# Shaping a nanobody against a DUF7344 domain

The surface this nanobody covers is mostly helical, with many glutamates surrounding a patch of hydrophobic side chains and a histidine. It belongs to a DUF7344 domain-containing protein from Natrialbaceae. All structures and binding outcomes here are computed rather than measured.

Target sequence: MTDDGDGRDGPDCSPSPDGDRQARIDELLAALADVRRRYVLYYLRNEHQASLTETARQVAAWDCDRSPSAVRDETLEGVEIELYHVHLPMLEEADVLEYDERSEQLVFRDPPSLVECCLDQCLDGDLEE

Starting nanobody: QVQLQESGGGLVQAGDSLRLSCTTSGSIFSFNALGWFRQAPGEEREFGASISRGGEPYYADSVKGRFTISRDNAKNTVYLQMNSLKAEDTAVYYCAAYRRSGGSGGSLFPYWGQGTQVTVSS

Here is the predicted structure of the unmutated complex.
Amino acid sequence: MTDDGDGRDGPDCSPSPDGDRQARIDELLAALADVRRRYVLYYLRNEHQASLTETARQVAAWDCDRSPSAVRDETLEGVEIELYHVHLPMLEEADVLEYDERSEQLVFRDPPSLVECCLDQCLDGDLEE
Amino acid sequence: QVQLQESGGGLVQAGDSLRLSCTTSGSIFSFNALGWFRQAPGEEREFGASISRGGEPYYADSVKGRFTISRDNAKNTVYLQMNSLKAEDTAVYYCAAYRRSGGSGGSLFPYWGQGTQVTVSS
Repeated sequence: MTDDGDGRDGPDCSPSPDGDRQARIDELLAALADVRRRYVLYYLRNEHQASLTETARQVAAWDCDRSPSAVRDETLEGVEIELYHVHLPMLEEADVLEYDERSEQLVFRDPPSLVECCLDQCLDGDLEE
Repeated sequence: QVQLQESGGGLVQAGDSLRLSCTTSGSIFSFNALGWFRQAPGEEREFGASISRGGEPYYADSVKGRFTISRDNAKNTVYLQMNSLKAEDTAVYYCAAYRRSGGSGGSLFPYWGQGTQVTVSS
């Protein structure tokens, strides 16, 4: 009983780096698995920075198939509330945008290529005219 | 001073229905929207539903189809009808009321109620 098969070189039961990478992919895809979150990202990719209310107006406009100026205040309010409480936390956690509560501005973060590719592929289906 | 009072919580069985009420201290028309949130033990407060001044509802995906938000303007009250309740619906339910600051360009500012406990036993 003299050998302690110390496993620095041997198989290891610890989670692999691939598990962390796969968890990140799952996180990014979950962030994209809602049309309203994709609308936020389409808007901010173009605008780089916008207020929460401006972003909500454009999201509501696309959701209702109307121009932003035709969006009713009641519709805007519902979208704005949901963006603030549901969608922004998920997008911030995925590190694809930042929300500055003091200025009420959303700032686009350069996302990973996975996100860019998904947005490019979804764009025509989401916003086809 | 805005005061919101929730009521209607309690202990129910899975599959039951329950209706929550939230009464505002002043006119309900003073708010742009009202809403219901919930917070399970050890979790963050979660958006459930909102309703505009004109009665347009908006639902989180997690509650669509089972919960209905409504308002009775004469009673200054907003309701959450919860059907087909499940154990995972166990939470403290909070009423929120929103008023837009600075006219149409400002953000919506929430006022919170004290919460009412809903417990769904299996």

Residues are numbered sequentially along each chain, not by an antibody scheme. Every swap is made in the binder and judged against the current lead, initially the starting nanobody.

## Round 1: N32P+G54S

Binder Asn32, in CDR1, rests against target Glu77 and hydrogen-bonds to it, while Gly54, in CDR2, bonds through its backbone to target Glu74. If N32P+G54S is made, the binder is predicted to bind worse.

The variant has no reliable pose. Proline removes a hydrogen-bonding amide and serine may restrict a flexible turn, so either could be responsible.

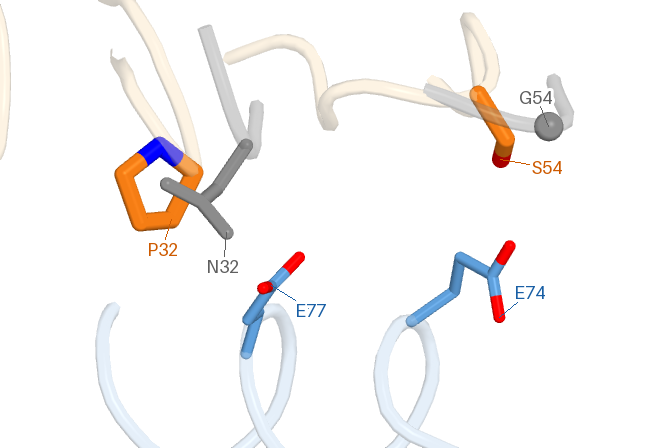
N32P+G54S near target Glu74 and Glu77, with old side chains gray, new ones orange and target residues blue. Each close-up shows one of several predicted models, with close polar atoms joined by dashes; a bond that most other predictions lack is treated as absent in the text.

## Round 2: R100N

Binder Arg100, in CDR3, forms a salt bridge with target Glu80. Predicted affinity after R100N stands below that of the current lead.

The new contacts are uncertain, but short, neutral asparagine cannot preserve a charge pair, which probably matters on so acidic a surface.

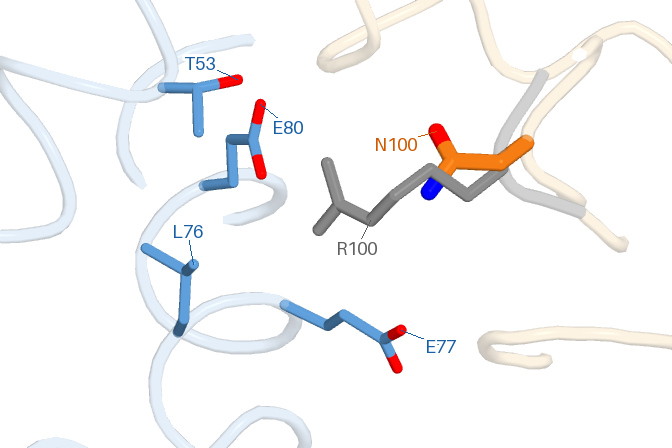
R100N with target Glu77 and Glu80.

## Round 3: Y58E

Binder Tyr58, in CDR2, lies against target Gly78 and Glu82 and hydrogen-bonds to the latter. Following Y58E, the binder is expected to hold the target less tightly.

No dependable pose emerges. Glutamate likely costs twice, removing a flat packing surface and bringing negative charge toward target Glu82.

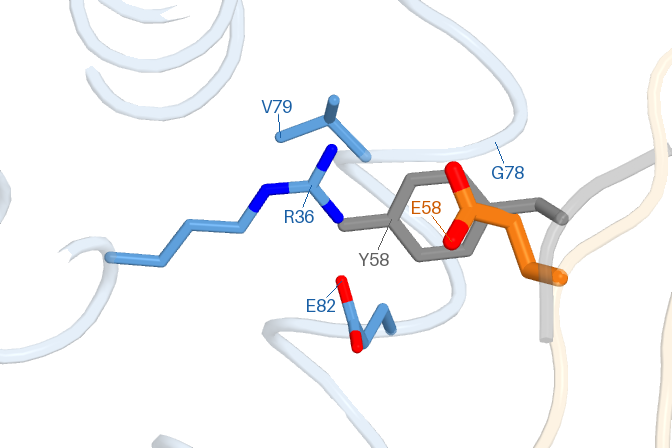
Y58E with target Gly78, Val79 and Glu82.

## Round 4: Y58W

The same tyrosine, with its contacts to target Gly78 and Glu82, now becomes tryptophan. If Y58W is made, the binder is predicted to bind better, and this variant becomes the current lead.

Trp58 covers target Gly78 and Val79, without the Glu82 hydrogen bond in this model. Glycine leaves a helix surface exposed, and the broader ring plausibly fills that space more fully.

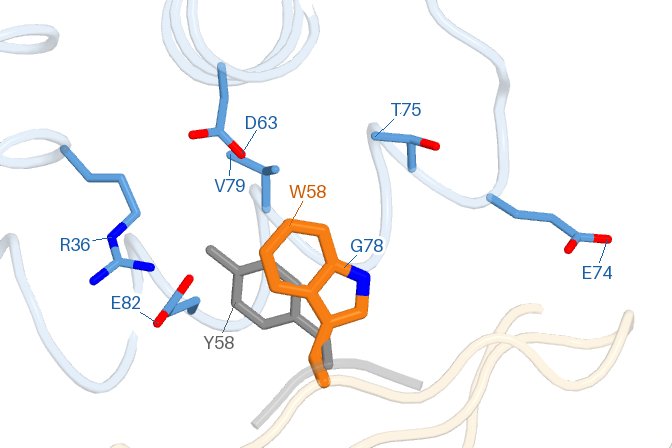
Y58W with target Arg36, Gly78, Val79 and Glu82.

## Round 5: A33F

Binder Ala33, in CDR1, only grazes target Ile81. Computed affinity after A33F stands far below that of the current lead.

The variant cannot be placed with confidence. A light contact need not mean spare room, and phenylalanine may crowd either the target or the binder's own loops.

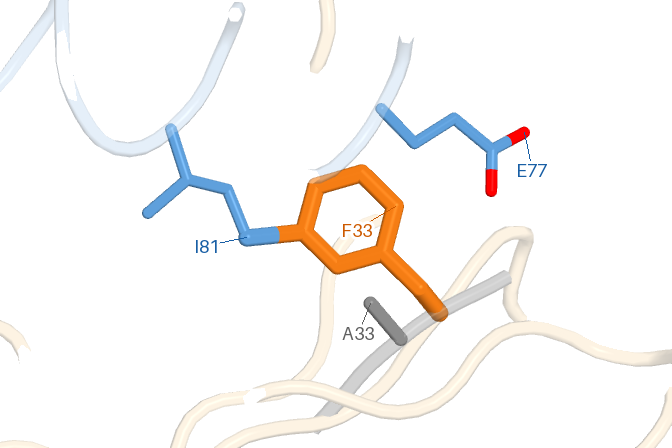
A33F with target Glu77 and Ile81.

## Round 6: Y98K

Binder Tyr98, in CDR3, presses against target Ile81 and hydrogen-bonds to target His85. Following Y98K, the binder is predicted to bind far less tightly.

The pose is unresolved. Although the target is acidic overall, this spot probably calls for a ring's packing surface, which flexible, charged lysine lacks.

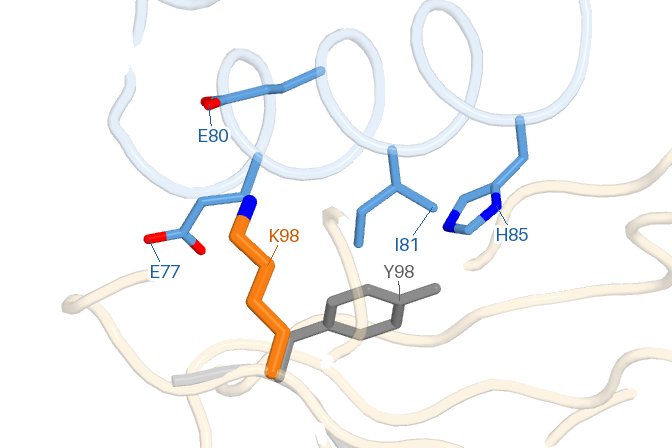
Y98K laid onto the earlier design's pose, with target Ile81 and His85.

## Round 7: A33K

Binder Ala33, at the edge of target Ile81, now becomes lysine. If A33K is made, modelled binding is far worse.

There is no trustworthy pose to inspect. An aromatic and a charged replacement both fare badly, suggesting that size is the shared problem.

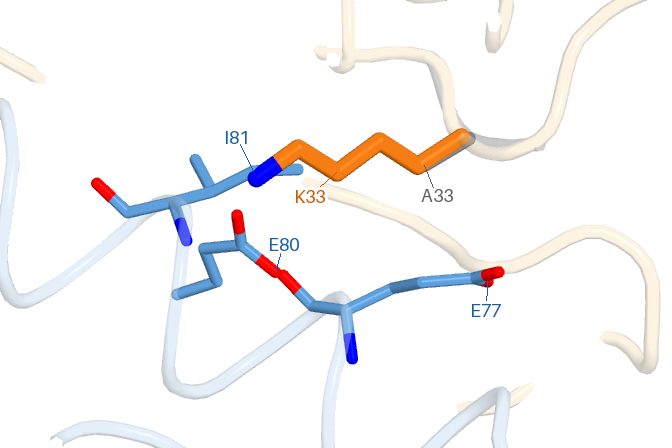
A33K laid onto the earlier design's pose, with target Glu77, Glu80 and Ile81.

## Round 8: Y98V+L108I

Two CDR3 residues change: Tyr98, which contacts target Ile81 and His85, and Leu108, which lies against target Glu77, Glu80 and Ile81. Predicted affinity after Y98V+L108I falls far below that of the current lead.

The new contacts cannot be assigned. Both replacements are hydrophobic but branch close to the backbone, so they may fit poorly around target Ile81. Their effects cannot be separated.

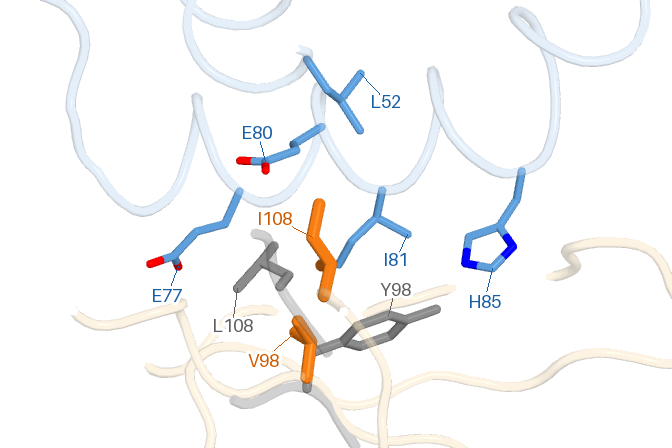
Y98V+L108I laid onto the earlier design's pose, with target Glu80, Ile81 and His85.

## Round 9: Y98R

Arginine now replaces binder Tyr98 beside target Ile81 and His85. Following Y98R, the binder is expected to bind much less tightly.

Again the placement is uncertain. Arginine has a flat tip and donates hydrogen bonds, yet apparently substitutes for a neutral ring as poorly as lysine does.

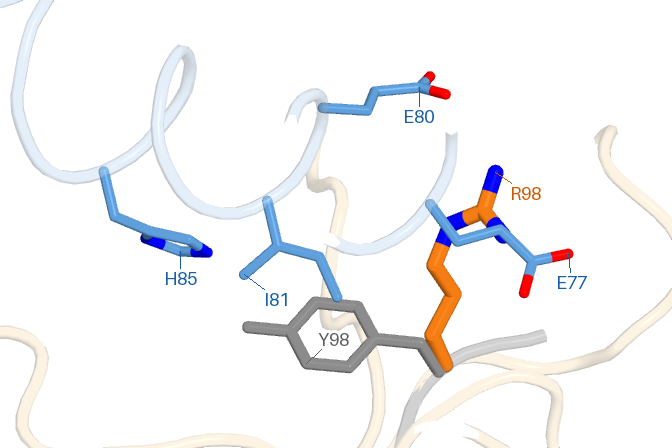
Y98R laid onto the earlier design's pose, with target Ile81 and His85.

## Round 10: W58Y+S107R

Binder Trp58, over target Gly78 and Val79, reverts to tyrosine. Ser107 in CDR3, which touches and hydrogen-bonds to target Glu104, becomes arginine. If W58Y+S107R is made, predicted binding is worse.

Tyr58 hydrogen-bonds to target Glu82, while Arg107 contacts target Glu104 and forms a salt bridge with target Glu101. Undoing the tryptophan swap could explain the decline, leaving arginine's own effect unknown.

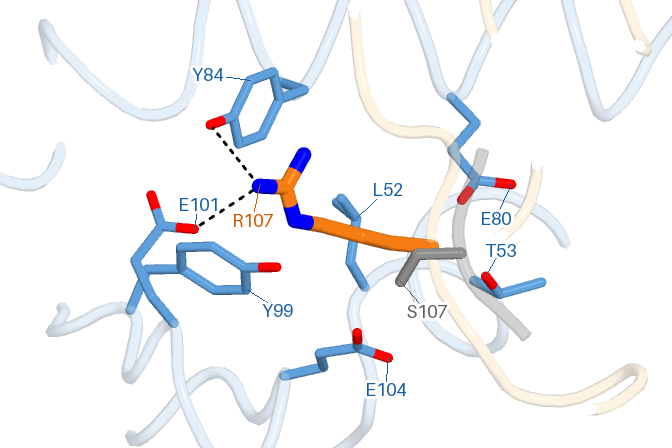
S107R with target Glu101 and Glu104.

## Round 11: S107Q

Binder Ser107, the partner of target Glu104, now changes alone. Computed affinity after S107Q stands below that of the current lead.

Gln107 touches target Leu52 and Glu104 but hydrogen-bonds to target Tyr99 instead. Elsewhere, binder Phe47 loses contact with target Ile81. The longer side chain may trade a well-placed bond for a less useful one.

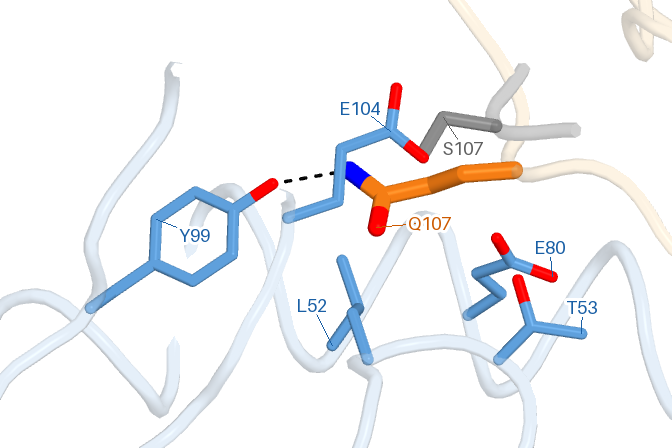
S107Q with target Leu52, Tyr99 and Glu104.

## Round 12: S52A

Binder Ser52, in CDR2, touches target Glu74 and hydrogen-bonds to it. Following S52A, the binder is predicted to bind less tightly.

Ala52 keeps the contact but loses the bond. Because the swap removes only a hydroxyl, that bond is the likely source of the difference.

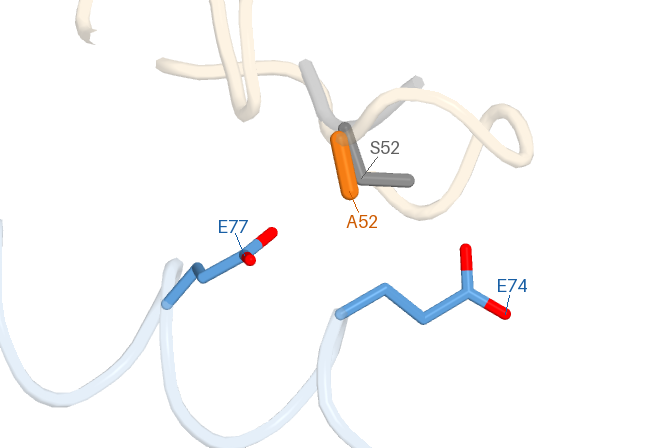
S52A with target Glu74 and Glu77.

## Round 13: Y98F+P110A

Binder Tyr98 meets target Ile81 and His85, whereas Pro110, also in CDR3, has no consistent target contact. If Y98F+P110A is made, the binder is expected to bind better, and both swaps join the current lead.

Phe98 nestles against target Ile81 and His85, and Ala110 just brushes that histidine. The pose shifts: in the binder's framework, Phe37 gains target Ile81 and Val86, while Phe47 leaves them for target Glu82. Binder Asn32 loses its hydrogen bond to target Glu77. The ring at position 98 seems to matter more than its hydroxyl, though neither swap can take sole credit.

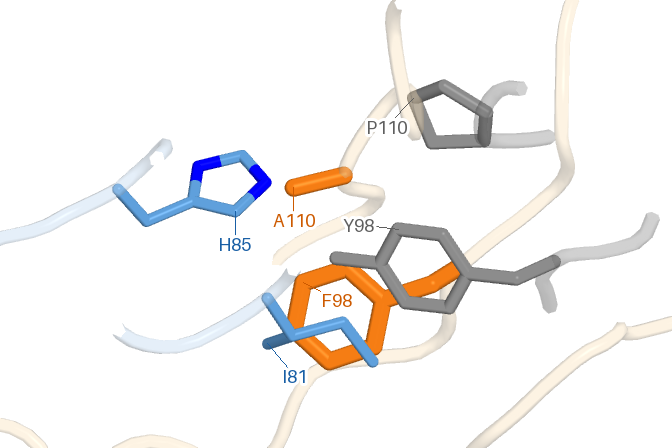
Y98F+P110A with target Ile81 and His85.

## Round 14: F98P

Binder Phe98, seated against target Ile81 and His85, becomes proline. Modelled affinity after F98P stands far below that of the current lead.

No convincing pose is found. Proline removes the aromatic surface and may also distort the base of CDR3.

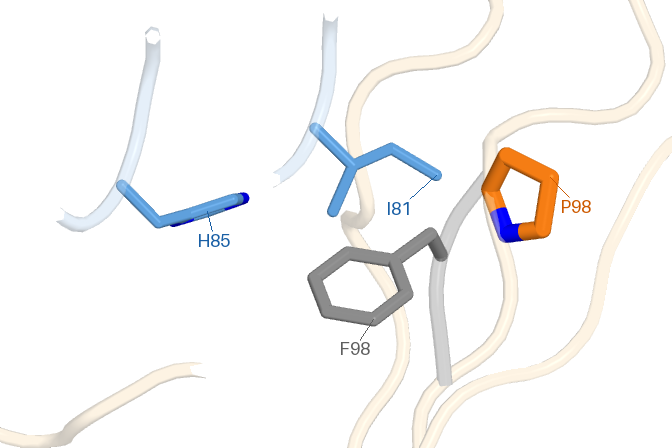
F98P with target Ile81 and His85.

## Round 15: F29S

Binder Phe29, in CDR1, makes no lasting contact with the target. Following F29S, the binder is predicted to bind more tightly, so the swap enters the current lead.

Ser29 has no regular target partner either, and the contacts do not explain the gain.

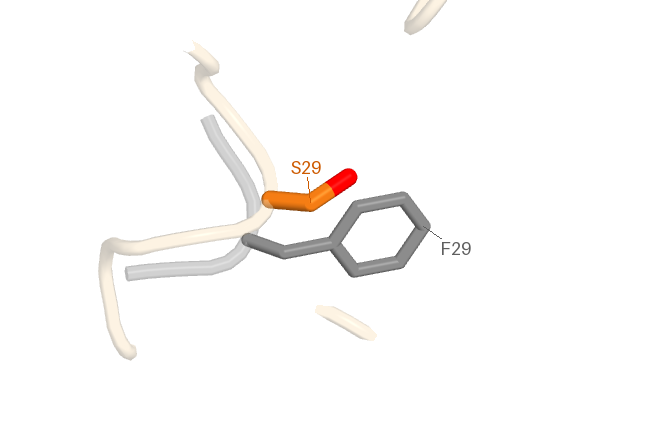
F29S, with no target residue close enough to be drawn.

## Round 16: G106S

Binder Gly106, in CDR3, skims target Leu52, Tyr84 and Glu104. If G106S is made, the binder is predicted to bind about equally well, and the current lead keeps glycine.

Ser106 hydrogen-bonds to target Glu104, and binder Asp61 gains a salt bridge with target Arg36. These polar contacts may only repay the cost of displacing water.

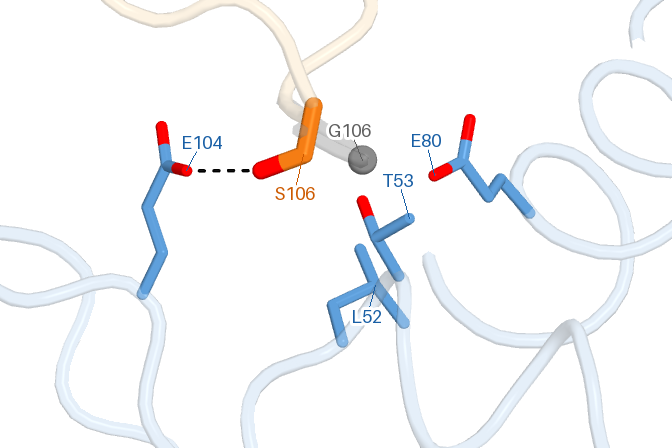
G106S with target Leu52 and Glu104.

## What this target wants

The best design comes from round 15, carries F29S+Y58W+Y98F+P110A, and is predicted to bind far better than the start, with a confidently modelled interface.

Final nanobody: QVQLQESGGGLVQAGDSLRLSCTTSGSISSFNALGWFRQAPGEEREFGASISRGGEPWYADSVKGRFTISRDNAKNTVYLQMNSLKAEDTAVYYCAAFRRSGGSGGSLFAYWGQGTQVTVSS

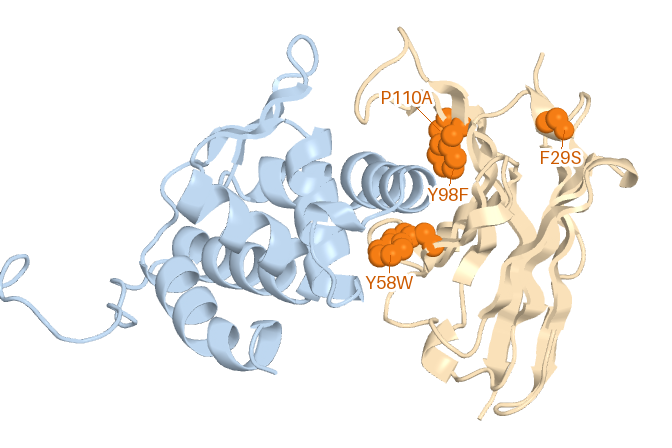
The final complex, with the target pale blue, the binder pale orange and side chains that differ from the start as orange spheres.

The predictions favor a hydrophobic center, where binder Phe37, Phe98 and Leu108 gather around target Ile81 and His85. Position 98 does best with an aromatic ring, and position 33 with its small alanine. Position 58 prefers tryptophan over target Gly78 and Val79. In the final model, that tryptophan also reaches target Arg36, Asp63, Cys64 and Thr75 and hydrogen-bonds to target Glu82.

Around this center, the predictions favor well-placed polar partners: binder Ser52 for target Glu74, binder Arg100 for target Glu80, and binder Ser107 for target Glu104. They argue against bulk at binder position 33, negative charge at 58, a non-aromatic residue at 98, and assuming that an extra hydrogen bond or salt bridge will strengthen binding.